# Mutations in a minibinder against a tail assembly chaperone

The target is a tail assembly chaperone: MVRTITVDGKEVTFRASAAIPRMYRMKFRRDIMQDMREIDQATRGRSIPPRLLEAFENMAFLMAKHADPKGVPDTVEAWLDGFETFSIYEIFPIIAELWAVNMETVADSKKKFAAANGK

The starting binder is: GKKKYRVIVNLDKGEVTINSENIDEKLSKFLKIMALLVALRLKKSGDKKSFKPVVSFSFLGKKFKFLASSEPPEDDDTVIIDFEEEN

All structures here are generated by modelling, and every effect on binding is predicted from those interfaces rather than measured.

## The binder's first helix and adjacent strands

The first design has glutamine in place of Arg41 and tryptophan in place of Phe51, and it scores about level with its parent, the starting binder. Gln41 gives up arginine's contact with target Tyr89 and only grazes Leu53, while Trp51 keeps target Phe86 and extends to Tyr89. The mutations may offset each other, and neither is kept.

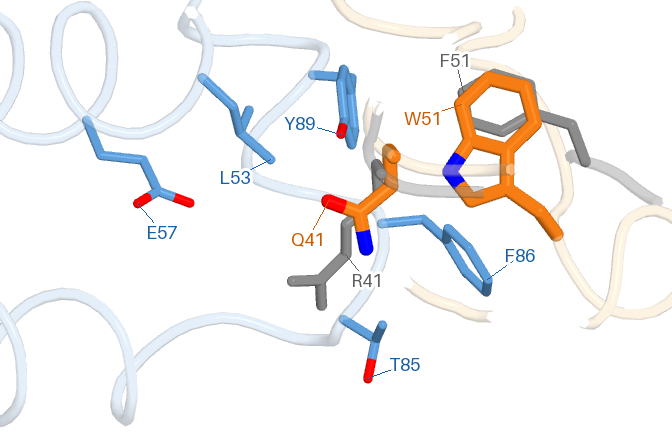
Glutamine in place of Arg41 and tryptophan in place of Phe51, with old side chains gray, new ones orange, and target residues, including Leu53, Phe86 and Tyr89, blue. The close-ups each come from a single predicted structure, whose polar contacts are dashed; the text follows the consensus of the predictions, so the two can differ.

With isoleucine in place of Leu36, predicted affinity rises. This helix residue still meets target Ala42 and Ile48 but exchanges Leu52 for Thr43, and binder Leu40 gains target Pro50. Branching nearer the backbone may suit the shape of this largely nonpolar patch. The design becomes the parent.

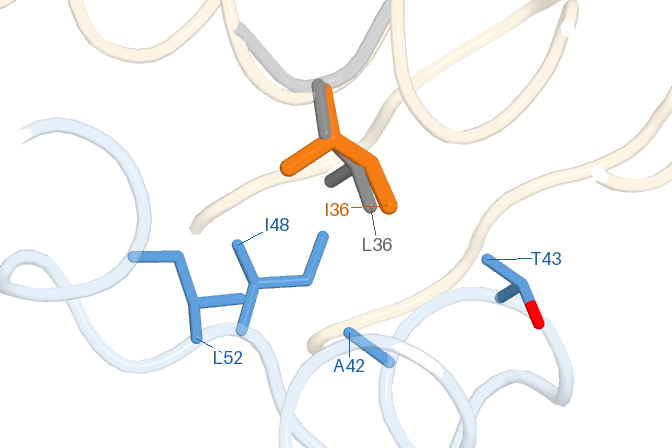
Isoleucine in place of Leu36, beside target Ala42, Thr43, Ile48 and Leu52.

Alanine in place of Gly14, together with tryptophan in place of Arg41, leaves predicted binding about the same. Ala14, on the second strand, settles against target Ser47 and Ile48. Trp41 keeps target Leu53 and Tyr89 and trades Phe86 for Thr85 and Ile88, while the backbone of binder Leu37 loses its hydrogen bond to Tyr89. The parent stands.

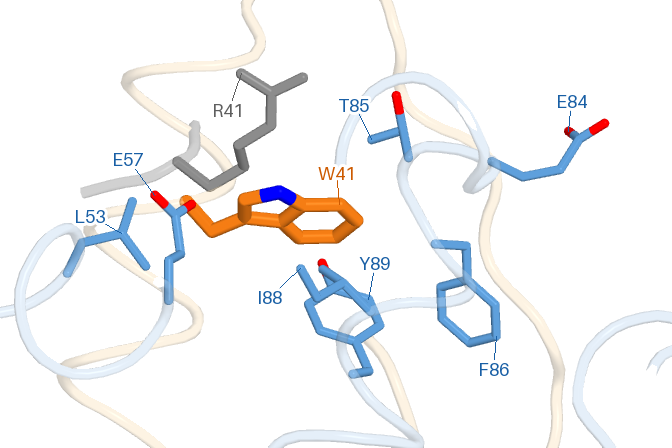
Tryptophan in place of Arg41, near target Leu53, Thr85, Ile88 and Tyr89.

A design with leucine in place of Gly14 scores far below the parent. Leucine reaches target Ile48, but binder Ile36 loses target Thr43 and Ile48, and binder Leu40 loses Pro50. A bulky residue here probably crowds the target loop away from the helix.

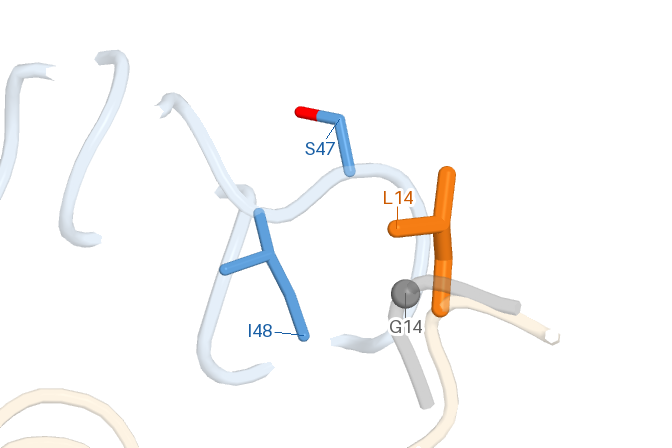
Leucine in place of Gly14, beside target Ser47 and Ile48.

Combining lysine in place of Leu40 with isoleucine in place of Phe59 lowers predicted affinity. Lys40 retains target Leu52 and Leu53 but loses Ile48 and Pro50, whereas Ile59, on the third strand, adds target Pro93. A charge among nonpolar residues is a plausible cost, although the mutations are not tested separately.

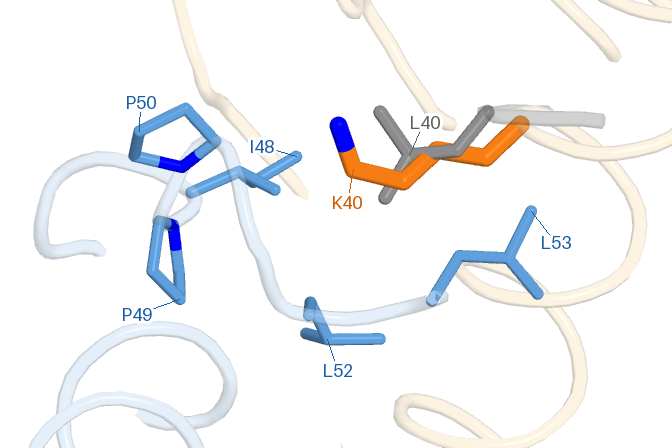
Lysine in place of Leu40, among target Ile48, Pro50, Leu52 and Leu53.

Predicted affinity hardly moves with arginine in place of Glu15 and methionine in place of Leu60. Either residue at position 15 merely brushes target Gly45 and Ile48. Met60, in a loop, gains a backbone hydrogen bond to target Glu97 without evident benefit, and neither mutation is retained.

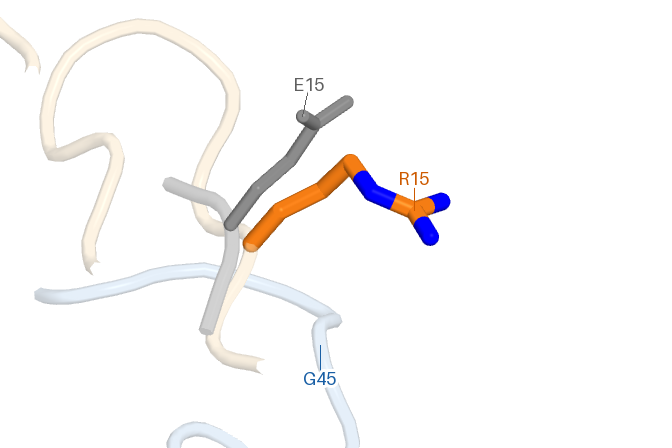
Arginine in place of Glu15, near target Gly45.

## The surface around target Tyr89

With aspartate in place of Arg41 and valine in place of Pro53, the binder is predicted to bind more tightly. Asp41 stays against target Leu53 and Tyr89 and hydrogen-bonds to the tyrosine, which loses its bond to the backbone of binder Leu37. Val53, on the third strand, gains contact with target Glu90. Either gain might outweigh the repulsion expected between Asp41 and nearby target Glu57. Both mutations join Ile36 in the parent.

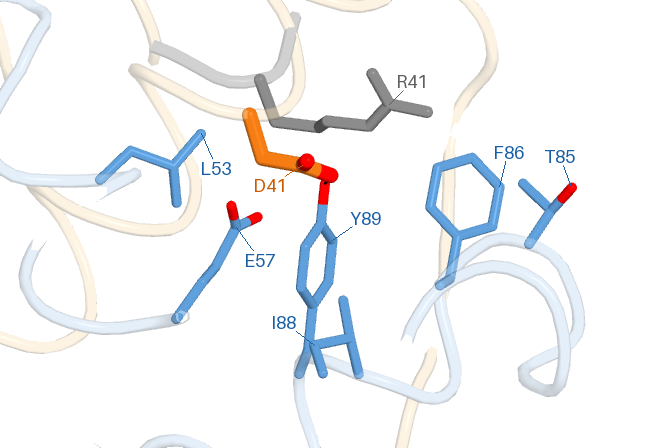
Aspartate in place of Arg41, near target Leu53, Glu57 and Tyr89.

The next design carries tyrosine in place of Met34 and lysine in place of Ser45, and it scores above the parent. Where methionine meets only target Pro93, Tyr34 spans Tyr89, Phe92 and Pro93 and hydrogen-bonds to the Tyr89 backbone. Lys45 reaches target Thr85, whereas serine has no stable partner. Both helix mutations may contribute, and both are carried forward.

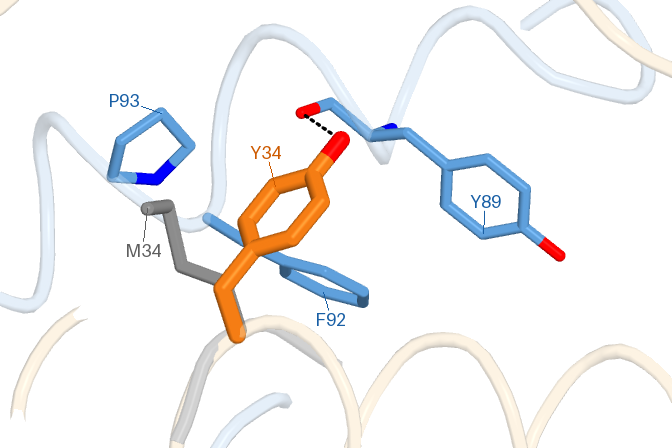
Tyrosine in place of Met34, beside target Tyr89, Phe92 and Pro93.

## The binder's loops, second strand and helix end

Leucine in place of Gly14, paired with glutamate in place of Thr17, is predicted to weaken binding. Leu14 again presses against target Ile48, and binder Val16 loses target Thr43. Position 17 has no lasting contact before or after, so suspicion falls on the leucine.

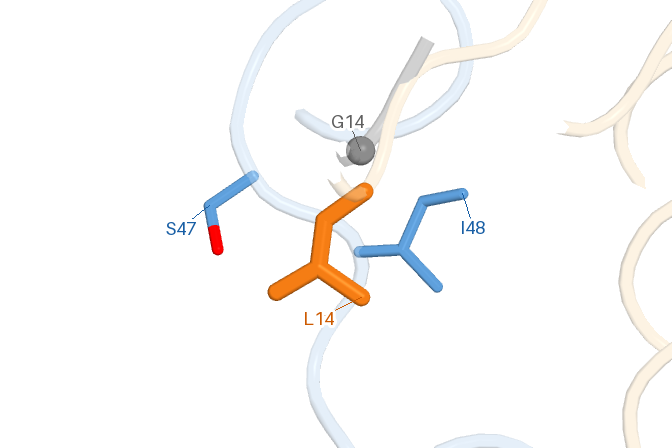
Leucine in place of Gly14, with target Ser47 and Ile48.

Predicted affinity falls with glutamine in place of Leu11. The leucine, in a binder loop, rests on target Ile48, but glutamine finds no steady partner. The polar amide seems a poor substitute against this hydrophobic side chain.

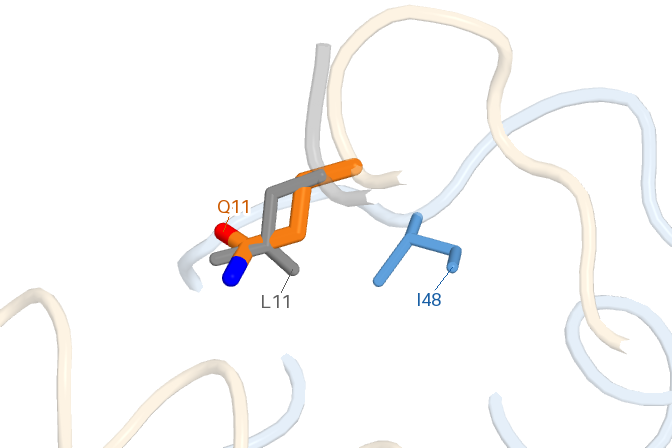
Glutamine in place of Leu11, near target Ile48.

A binder with glutamate in place of Asp41 and alanine in place of Ser50 is predicted to bind worse. Glu41 adds contact with target Ile88 but lacks the hydrogen bond to Tyr89 and remains near the negative Glu57. Binder Lys45 also loses target Thr85, while position 50 still only skims Phe86. The longer acid may keep the repulsion without the compensating bond, though its effect is not isolated.

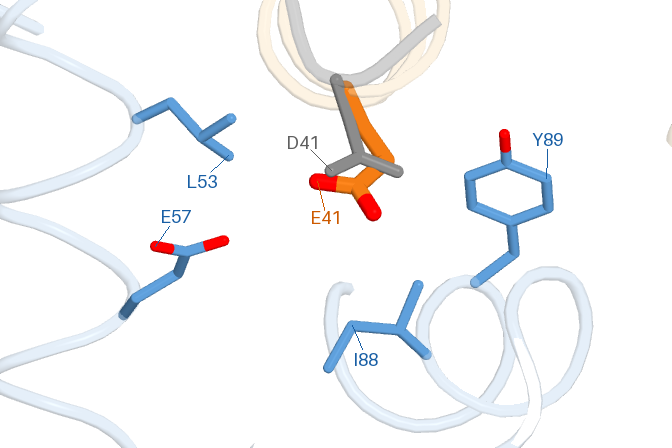
Glutamate in place of Asp41, among target Leu53, Glu57, Ile88 and Tyr89.

On its own, glutamate in place of Thr17 scores about the same as the parent and is not adopted. Neither side chain steadily engages the target. This supports Leu14 as the cause of the decline when the two mutations are paired.

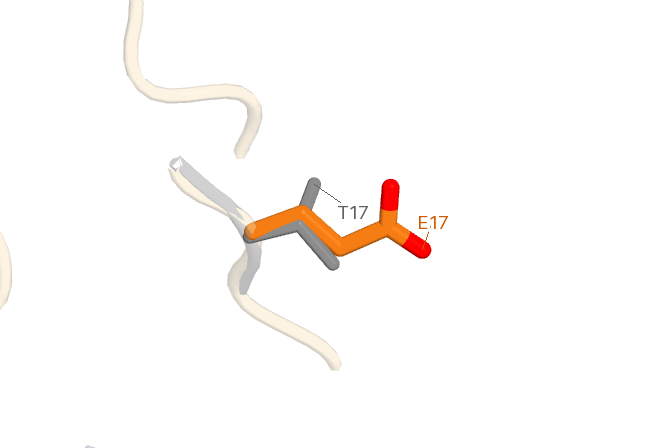
Glutamate in place of Thr17, with no target residue close enough to be drawn.

## The helix between target Thr43 and Pro93

With valine in place of Tyr34, the design is predicted to bind more weakly. Valine retains target Pro93 but loses Tyr89, Phe92 and the hydrogen bond to the target backbone. This single mutation shows that the tyrosine matters to the prediction, probably through its reach and its hydroxyl.

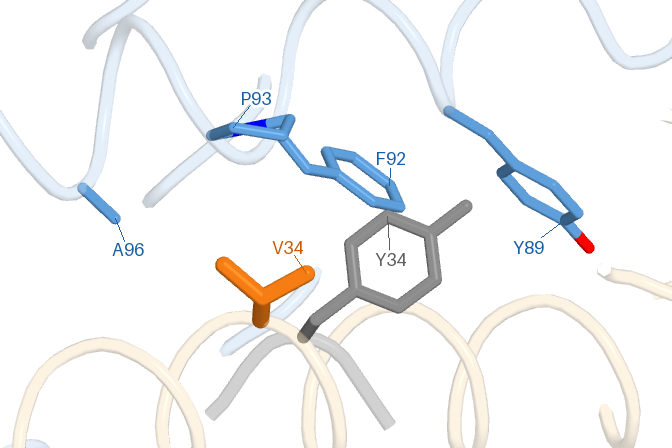
Valine in place of Tyr34, near target Tyr89, Phe92, Pro93 and Ala96.

Glutamate in place of Thr17 and arginine in place of Lys29 together leave predicted affinity essentially unchanged. Arg29 preserves lysine's salt bridge to target Asp40 and its contact with Thr43, although it lies near the positive target Arg44. Glu17 remains unengaged. Either basic residue appears adequate at position 29, and the parent is kept.

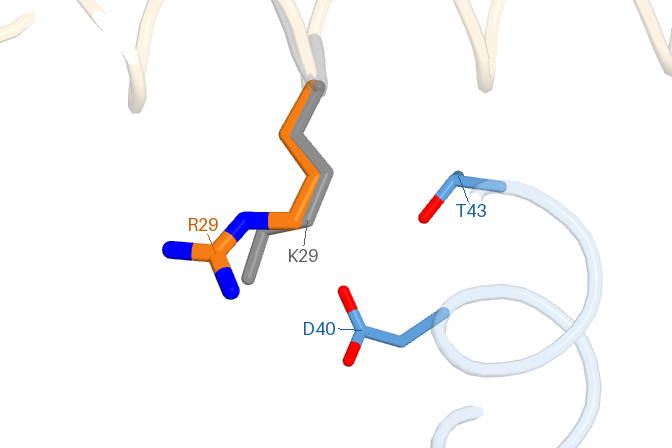
Arginine in place of Lys29, beside target Asp40 and Thr43.

Valine in place of Lys32 makes predicted affinity fall sharply. Valine still touches target Thr43, but the binder shifts its pose. Binder Gly14 and Val16 form backbone hydrogen bonds with target Ile48 and Arg46, respectively, while binder Leu11 loses Ile48, and binder Val16 and Lys29 lose Thr43. Valine's short, branched side chain is poorly suited to helices and may disturb how this one sits.

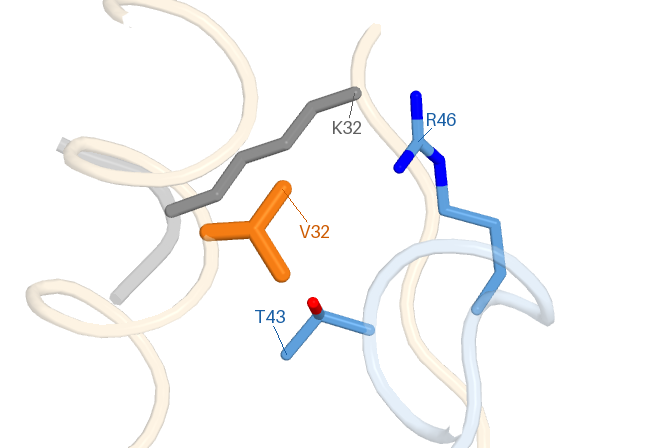
Valine in place of Lys32, near target Thr43 and Arg46.

A design with phenylalanine in place of Tyr34 and proline in place of Ser58 scores below the parent. Phe34 keeps target Tyr89 and Phe92 but loses Pro93 and, lacking a hydroxyl, the hydrogen bond. Pro58 touches target Glu97 without serine's backbone hydrogen bond, consistent with proline having no amide hydrogen. Either mutation could account for the decline.

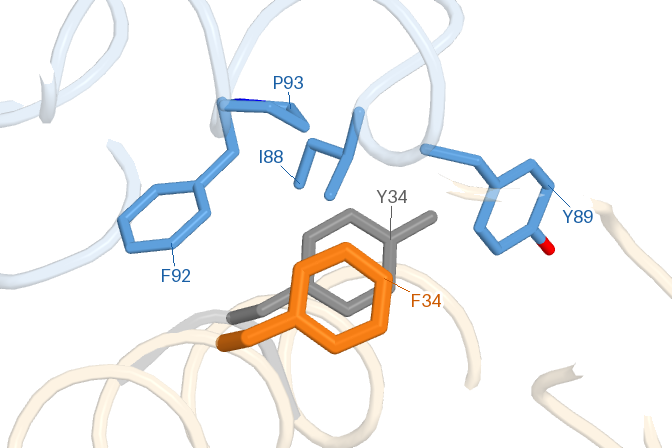
Phenylalanine in place of Tyr34, beside target Ile88, Tyr89, Phe92 and Pro93.

Given glutamine in place of Lys32 and leucine in place of Ser50, the binder is predicted to bind worse. Gln32 maintains contact with target Thr43, and Leu50 loses serine's slight touch on Phe86. Elsewhere, binder Tyr34 and Leu42 no longer lie against target Tyr89. Contacts at the mutated sites do not clearly explain the result.

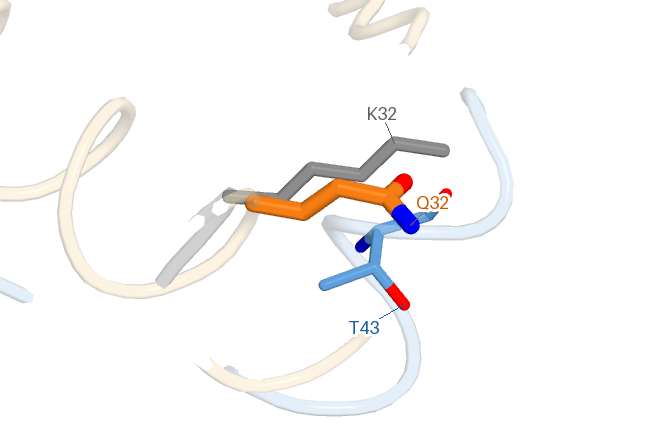
Glutamine in place of Lys32, beside target Thr43.

## The interface as a whole

The best design carries Tyr34, Ile36, Asp41, Lys45 and Val53. It has a confidently modelled interface and is predicted to bind far better than the starting binder.

Its sequence is: GKKKYRVIVNLDKGEVTINSENIDEKLSKFLKIYAILVALDLKKKGDKKSFKVVVSFSFLGKKFKFLASSEPPEDDDTVIIDFEEEN

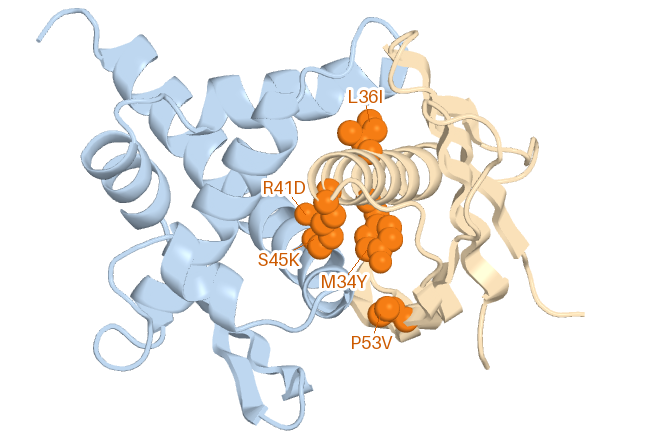
The whole final complex, with the target pale blue, the binder pale orange and side chains that differ from the start as orange spheres.

The predictions favor a largely hydrophobic helix face that bridges two regions of the target. In one, binder Ile33, Ile36 and Leu40, helped by Leu11, cover the surface around target Thr43, Ile48 and Leu53. In the other, binder Phe30, Tyr34, Leu37 and Val38, supported by the third strand, cover target Tyr89, Phe92 and Pro93.

Among polar groups, they favor tyrosine at binder position 34 and the short aspartate at 41, both hydrogen-bonded to target Tyr89, along with lysine at 32 and a basic residue at 29 facing target Asp40. Asp41, Lys45 and Val53 enter only in paired mutations, so their individual worth is uncertain.

The predictions disfavor a bulky residue at binder position 14, a polar one at 11, and valine at 32 or 34. With less certainty, they also argue against a charge at 40 and proline at 58.